# Editing a nanobody against a HicA family toxin

The target was a HicA family toxin from an addiction module of Cyanobacteriota. Its site was largely helical, with a hydrophobic patch beside a stretch rich in glutamate.

Target sequence: MPKKVRELKSILKQAGFTHKPAKGSHSKWKHPKLSTSIIIAGKDGDDAKSYLEKEVNEALEELNKIEQEEREEQEKKQE

Starting nanobody: QVQLVESGGALVQPGGSLRLSCAASGFISGISILRWYRQAPGKEREWVAGIIIKYNFPSYEDSVKGRFTISRDDARNTVYLQMNSLKPEDTAVYYCAAQGSRSGYGGPSYEYWGQGTQVTVSS

Computed backbone of the complex, before any changes:
Amino acid sequence: MPKKVRELKSILKQAGFTHKPAKGSHSKWKHPKLSTSIIIAGKDGDDAKSYLEKEVNEALEELNKIEQEEREEQEKKQE
Amino acid sequence: QVQLVESGGALVQPGGSLRLSCAASGFISGISILRWYRQAPGKEREWVAGIIIKYNFPSYEDSVKGRFTISRDDARNTVYLQMNSLKPEDTAVYYCAAQGSRSGYGGPSYEYWGQGTQVTVSS
């Protein structure tokens, strides 16, 4: 089943994204560790379109990889 | 090191259901993403589904969306793939793979793979 737009927004907030208004009723979501942003349109109760779910997944996977690499580097310095 | 063991593959009729298991054992610190792949005879291996463990965020390849569901049992370090409404086109060896920490046995970026479990959908 497709996720709701609000579910995607909730996950992005949990992951440390911030957002600001964009054109129309859109919002632009950014994370300081990522160079790309995600544009979210639609009401919080709408089903998210497949392309948006894929974009969110790809961004979260990239962020997870970056954060994991940072933790490993930190652990090496503390040894 | 991490070991992954798939189970649950079987012969089923079209329209049937199976639940695959991917059990992780060994040093599992740093596993962050678990993915299911499948490979049919004569075809390239294809991604089927995955889950980002930290966010409990599942994703699915379009042809299985609505039919397949990932679930977890964290106490058993096991991820499941519930497969419903199975079609002959779903016939394949199914593999789980875990993406983990760069500081593990695999170096900067690594995936551990299971041995595969055969799913056959035939009348």
């Amino acid at each position: 089943m497709p996720k709701k737009v609000r579910e995607l927004k909730s996950i992005l907030k949990q992951a440390g994204f911030t957002h600001k208004p964009a054109k129309g009723s859109h919002s632009k979501w950014k994370h300081p560790k990522l160079s790309t942003s995600i544009i979210i349109a639609g009401k919080d109760g709408d089903d998210a379109k497949s392309y948006l779910e894929k974009e969110v997944n790809e961004a979260l996977e990239e962020l997870n990889k970056i954060e994991q690499e940072e933790r490993e580097e930190q652990e090496k310095k503390q040894e | 090191q991490v070991q992954l063991v798939e189970s649950g593959g079987a012969l089923v009729q079209p329209g049937g259901s199976l639940r695959l298991s991917c059990a992780a054992s060994g040093f599992i610190s740093g596993i962050s993403i678990l993915r299911w792949y499948r490979q049919a005879p004569g075809k390239e291996r294809e991604w089927v589904a995955g889950i980002i463990i930290k966010y409990n965020f599942p994703s699915y390849e379009d042809s299985v969306k609505g039919r397949f569901t990932i679930s977890r049992d964290d106490a058993r370090n096991t991820v499941y793939l519930q497969m419903n409404s199975l079609k002959p086109e779903d016939t394949a060896v199914y593999y789980c793979a875990a993406q983990g920490s760069r500081s593990g046995y695999g170096g900067p970026s690594y995936e551990y793979w299971g041995q595969g479990t055969q799913v056959t959908v035939s009348s």

All structures and binding changes were computed, not measured at the bench. Numbering runs sequentially along each chain, without an antibody scheme.

Initially, the nanobody's CDR2 covered the patch with Ile52, Tyr55 and Phe57. In CDR1, Ser32 hydrogen-bonded to target Asn64 and Gln68, while Ile33 and Arg35 met target Glu61. Each mutant was built on the best design so far, the baseline, and compared with it.

1. Ile52Arg, Phe57Val, Ser101Thr and Arg102Thr were predicted to destabilize the complex greatly. No reliable pose emerged. Ile52 had rested on target Leu60 and Glu61, and Phe57 on a surface including target Leu8, Ile11 and Val56. Adding charge and removing a ring there plausibly mattered more than changing CDR3 residues that only grazed the target.

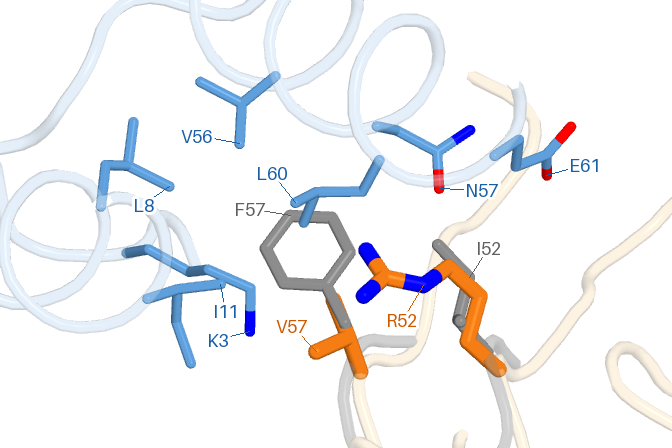
Ile52Arg and Phe57Val on the earlier pose near target Leu8, Ile11 and Leu60, with old side chains gray, new ones orange and target residues blue. Only one of the repeated predictions is pictured each time, with dashes for its possible hydrogen bonds; the text follows the consensus of the predictions, so the two can differ.

2. Calculations indicated that Tyr55Glu with Arg102Asn strongly disfavored complex formation. Tyr55 had lain against target Ile11, Ala15 and Leu60, and the mutant could not be placed confidently. A carboxylate would probably pay heavily for shedding water against those nonpolar groups.

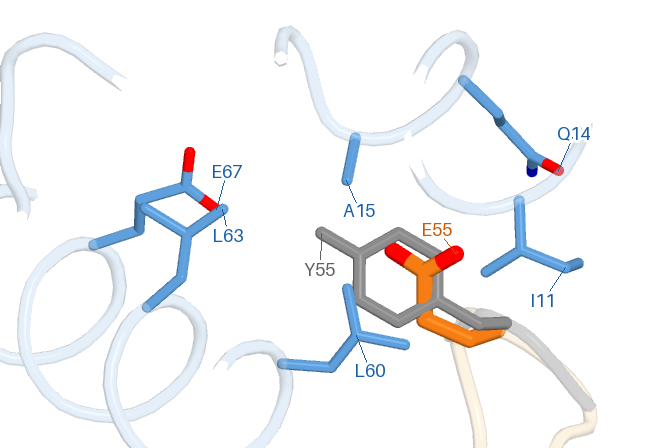
Tyr55Glu on the earlier pose, near target Ile11, Ala15 and Leu60.

3. The Ile52His, Ser103Arg mutant probably bound far less strongly. Its pose was uncertain. Ser103 had merely brushed target Glu72, so the likelier cause was a polar imidazole replacing the aliphatic contact with target Leu60.

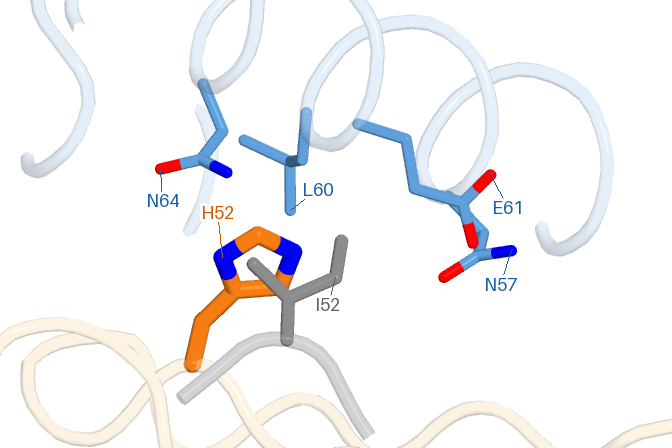
Ile52His beside target Leu60 and Glu61.

4. With Ser32Gly, Phe57Arg, Ser101Asp and Ser103Asp, predicted binding was greatly diminished. No convincing pose remained. The edits removed the hydroxyl of Ser32, put charge into the hydrophobic patch and brought acids near target Glu72; any of these could have hurt.

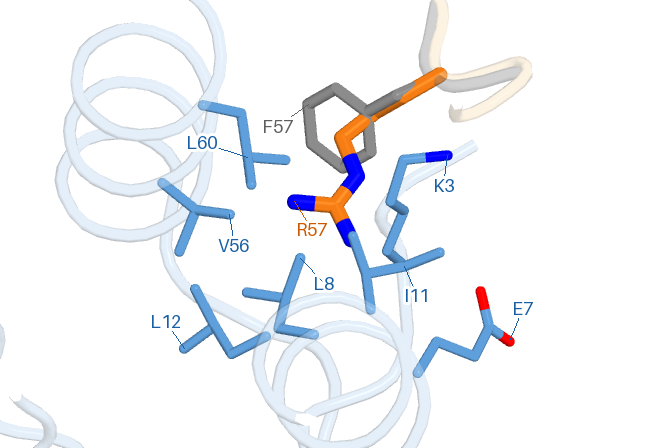
Phe57Arg on the earlier pose, among target Leu8, Ile11 and Val56.

5. Ile33Arg with Ile52Tyr severely destabilized the modelled complex. Both isoleucines had leaned on target Glu61. Arginine might have paired with that acid, but no dependable pose supported this. The larger side chains may have crowded a spot already served by the nanobody's Arg35.

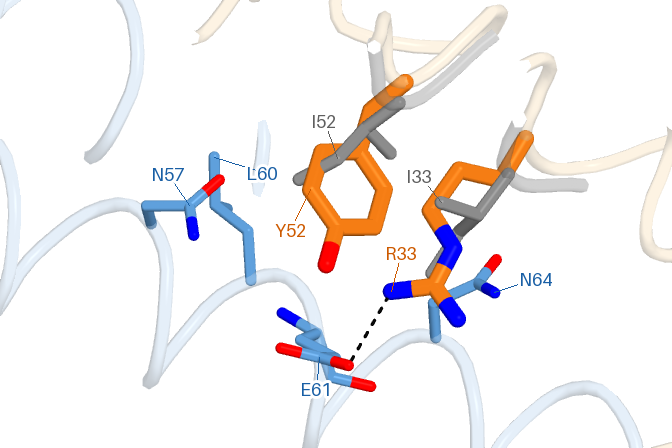
Ile52Tyr and Ile33Arg near target Leu60, Glu61 and Asn64.

6. Calculations indicated that Ser101Tyr, Ser103Ala, Gly104Arg and Pro108Gly favored complex formation, and this mutant became the baseline. CDR3 now lay along the helix: Tyr101 against target Lys65 and Gln68, and Ala103 against target Glu72 and Lys76. Arg104 formed salt bridges with target Glu75 and Glu79, while Gly108 made no lasting contact. In CDR2, Ile52 reached target Asn64 and Tyr55 gained a hydrogen bond to target Glu67. Broader packing and complementary charge probably helped, although no edit was isolated.

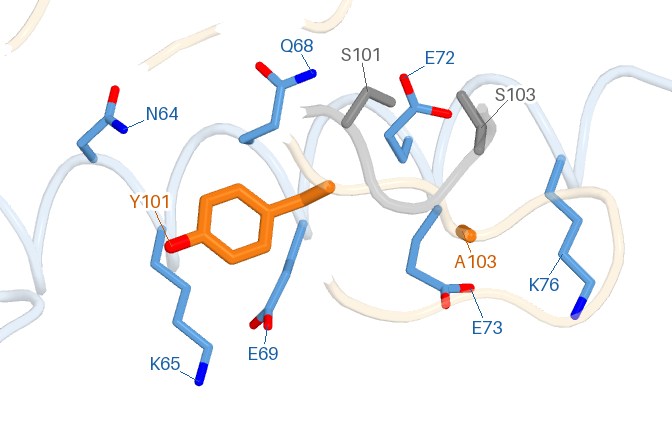
Ser101Tyr and Ser103Ala along target Lys65, Gln68, Glu72 and Lys76.

7. The Ile52Leu, Tyr55Phe mutant was expected to bind less strongly. Leu52 touched target Asn57 instead of Asn64. Phe55 stayed on the patch but lost target Ile11 and, lacking a hydroxyl, the bond to target Glu67. The nanobody's Pro58 also lost its backbone hydrogen bond to target Lys3. Hydrophobicity alone apparently did not suffice.

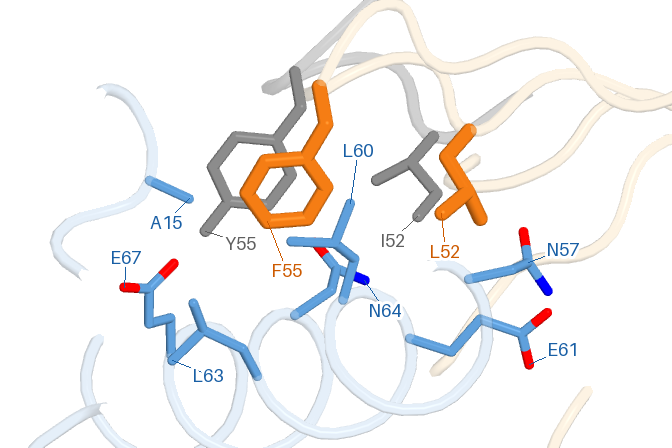
Tyr55Phe and Ile52Leu near target Leu60, Asn64 and Glu67.

8. With Arg35Ser and Tyr55Met, computed binding fell sharply. The pose was unresolved. Serine could not replace the Arg35 salt bridge to target Glu61, and methionine offered neither ring nor hydroxyl, so either loss might have been responsible.

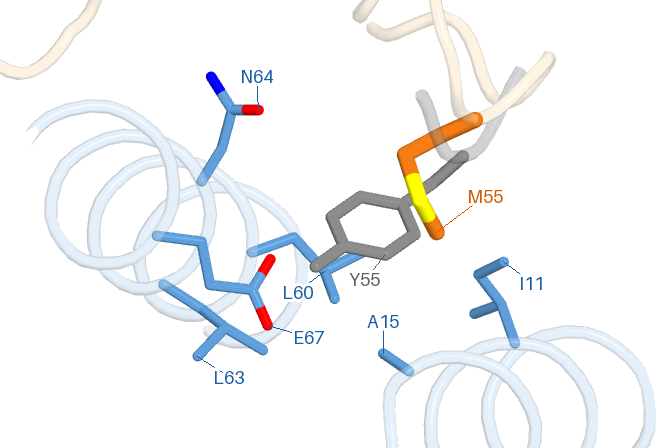
Tyr55Met on the earlier pose, near target Ile11, Leu60 and Glu67.

9. Gln99Arg, Tyr101Leu, Ala103Ser and Arg104Gly were predicted to destabilize the complex greatly. Leu101 kept only target Gln68, Arg99 and Ser103 made glancing contacts, and Gly104 gave up the salt bridges. CDR2 also lost its hydrogen bonds to target Glu67 and Lys3, suggesting that the loops supported each other's seating.

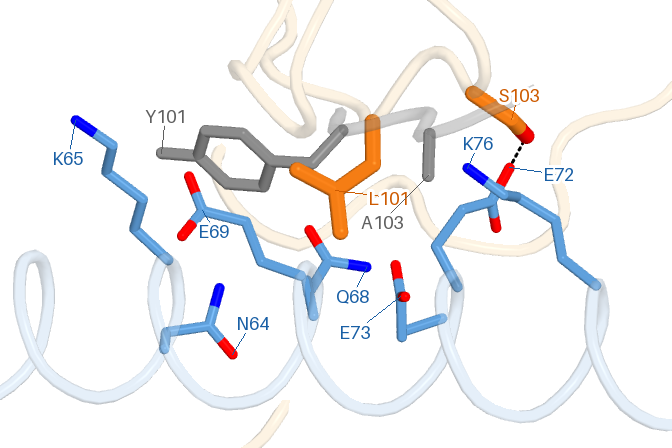
Tyr101Leu and Ala103Ser near target Gln68, Glu72 and Lys76.

10. In the calculations, Lys54Arg, Tyr101Leu, Ala103Ser and Gly108Asp disfavored complex formation. Arg54 lost the lysine's salt bridge to target Glu67 and stayed near the positive target Arg71. Asp108 found no steady partner. CDR3 gained backbone hydrogen bonds to target Gln68 and Glu72 but packed less extensively, which may have outweighed them.

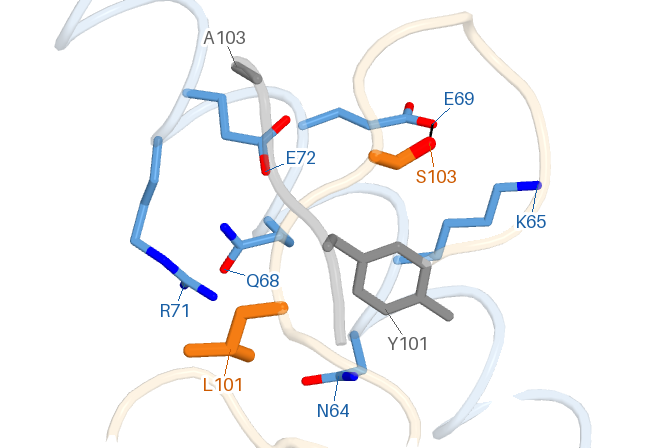
Tyr101Leu and Ala103Ser near target Gln68 and Glu72, with the old binder laid onto the new pose.

11. The Ile33Trp, Tyr55Trp, Phe57Ser, Ala103Tyr mutant probably bound much more weakly. It had no trustworthy pose. Serine would have left bare the hydrophobic surface under Phe57, while the three enlarged side chains may not have fitted.

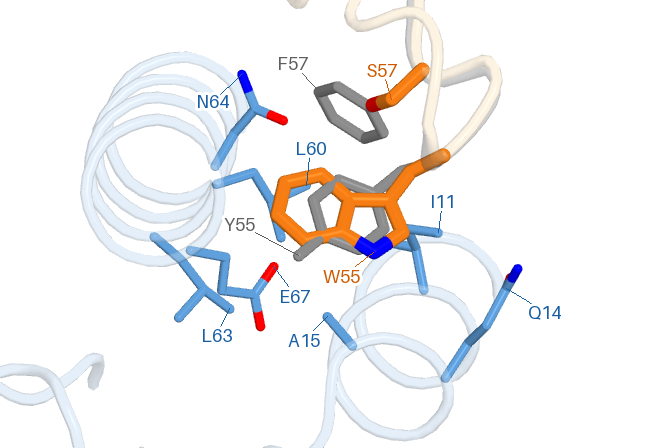
Tyr55Trp and Phe57Ser on the earlier pose, near target Ile11, Ala15 and Leu60.

12. With Tyr55Val and Ser59Asn, predicted binding was greatly diminished. Placement was again uncertain. Valine was presumably too short to cover the tyrosine's footprint and could not bond to target Glu67. The other edit may have disturbed the hydrogen bond from Ser59 to target Asn57.

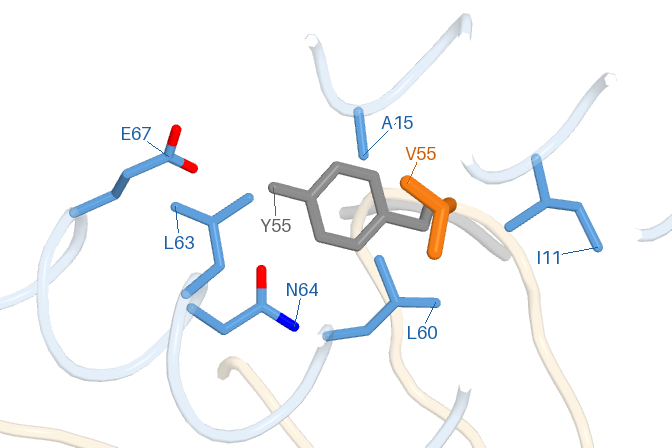
Tyr55Val near target Ile11, Leu60 and Glu67.

13. Ile33Leu, Tyr55Glu, Tyr101Glu and Arg102Ser severely destabilized the modelled complex. No pose was credible. Two packing rings had become acids, one facing the hydrophobic patch and the other the glutamate-rich helix, probably poor settings for negative charge.

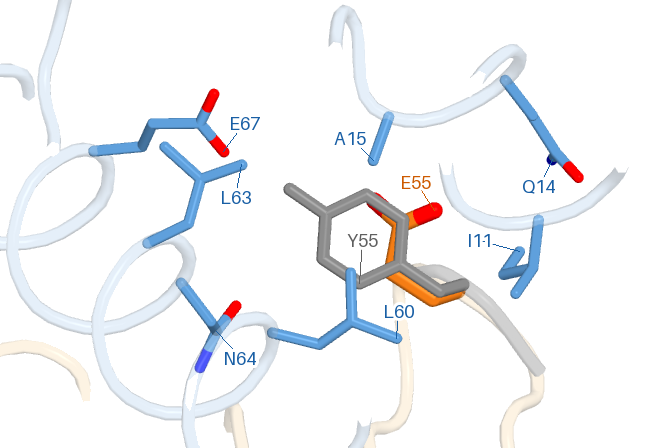
Tyr55Glu on the earlier pose, beside target Ala15, Leu60 and Glu67.

14. Calculations indicated that Lys54Arg with Pro58Ala strongly favored complex formation, and both edits entered the baseline. The local contacts did not explain this: Arg54 lost the salt bridge to target Glu67 and remained near target Arg71, while Ala58 kept the backbone bond to target Lys3. Farther away, Tyr101 left target Lys65 to lie against Glu72 and hydrogen-bond to Glu73. Removing proline may have let the nanobody settle differently, but neither edit was tested alone.

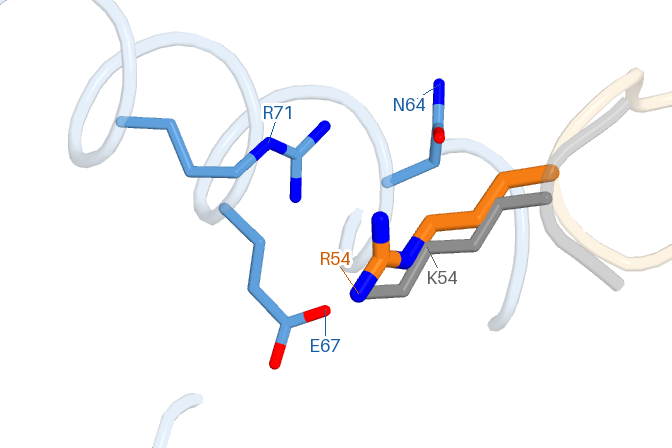
Lys54Arg near target Asn64, Glu67 and Arg71.

15. The Tyr101Leu, Ala103Ser mutant was expected to bind less strongly. Tyr101 had spanned target Gln68, Glu69, Glu72 and Glu73, whereas leucine reached only Gln68. Ser103 lost the alanine's hold on target Glu72, Glu73 and Lys76, and the nanobody's Gly30 and Ser32 lost hydrogen bonds to target Gln68. This pair may therefore also have burdened mutants 9 and 10.

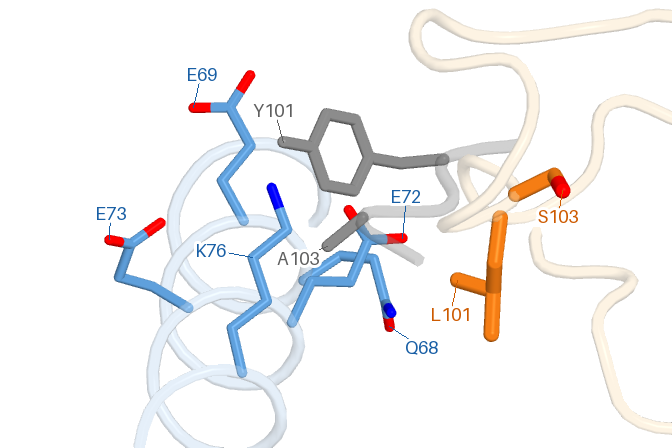
Tyr101Leu and Ala103Ser along target Gln68, Glu72 and Glu73.

16. With Gly30Ala, Tyr55Pro, Phe57Tyr and Gly100Ser, computed binding dropped steeply. Without a reliable pose, the cause remained open. Proline removed the aromatic contact and could have distorted CDR2, while Tyr57 brought a hydroxyl to a largely nonpolar surface.

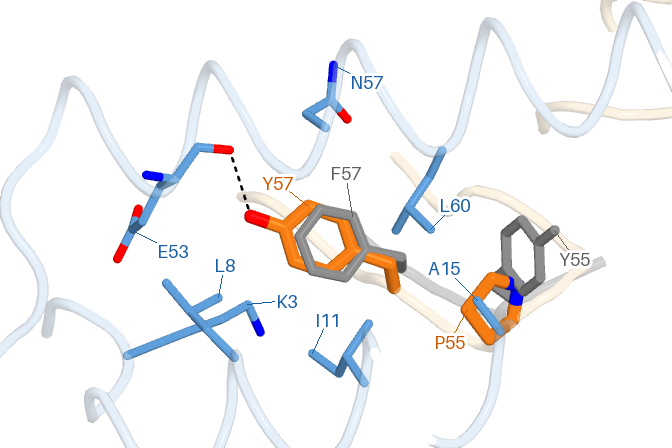
Phe57Tyr and Tyr55Pro on the earlier pose, near target Leu8, Ile11 and Leu60.

17. Gly30Ser, Ala58Pro, Ala103Ser and Tyr105Arg were predicted to destabilize the complex greatly. Ser30 lost the backbone bond to target Gln68, Ser59 its bond to target Asn57, and Tyr101 its packing against target Glu69 and Glu72. Arg105 made no steady contact. New hydrogen bonds from Ser103 and a salt bridge from Arg54 to target Glu67 evidently did not compensate. Restoring proline may have contributed, although its bond to target Lys3 persisted.

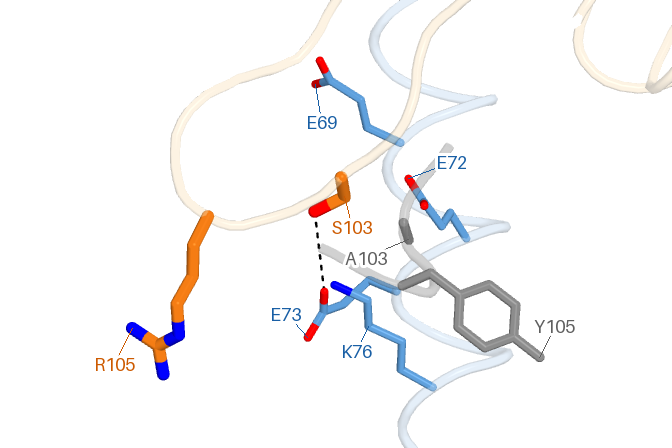
Ala103Ser and Tyr105Arg with target Glu69, Glu72, Glu73 and Lys76.

The best design was mutant 14, predicted to bind far better than the start. It carried Lys54Arg, Pro58Ala, Ser101Tyr, Ser103Ala, Gly104Arg and Pro108Gly, and its interface was modelled with confidence.

Final nanobody: QVQLVESGGALVQPGGSLRLSCAASGFISGISILRWYRQAPGKEREWVAGIIIRYNFASYEDSVKGRFTISRDDARNTVYLQMNSLKPEDTAVYYCAAQGYRARYGGGSYEYWGQGTQVTVSS

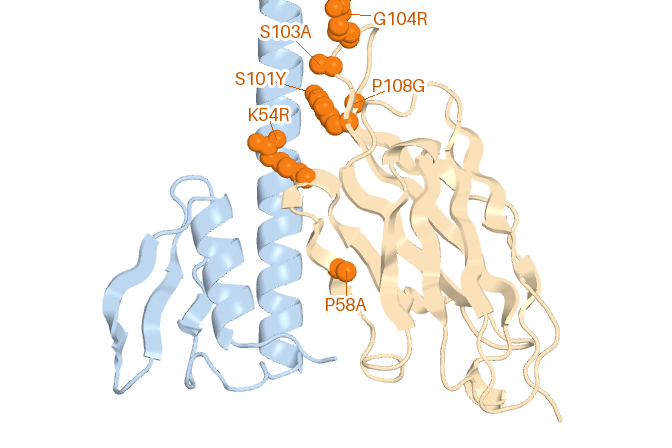
The final complex, with the target pale blue, the nanobody pale orange and side chains changed from the start as orange spheres.

On the target's hydrophobic patch, the predictions favored a CDR2 with branched, aliphatic Ile52, nonpolar aromatic Phe57, and Tyr55, whose hydroxyl reached target Glu67. Around this core they favored keeping the nanobody's polar anchors: Gly30 and Ser32 at target Gln68, Arg35 at target Glu61 with Ile33 packed alongside, and Ser59 at target Asn57. Arg54 and Ala58 were favored as a pair.

Along the target's acidic helix, the preferred CDR3 offered a hydrogen-bonding aromatic at 101, a small nonpolar residue at 103 and a positive charge at 104. The predictions argued against charged or smaller residues in the CDR2 core, acids facing that helix, and trading CDR3 packing for extra hydrogen bonds. Because every mutant combined edits, these preferences for individual positions remained inferences.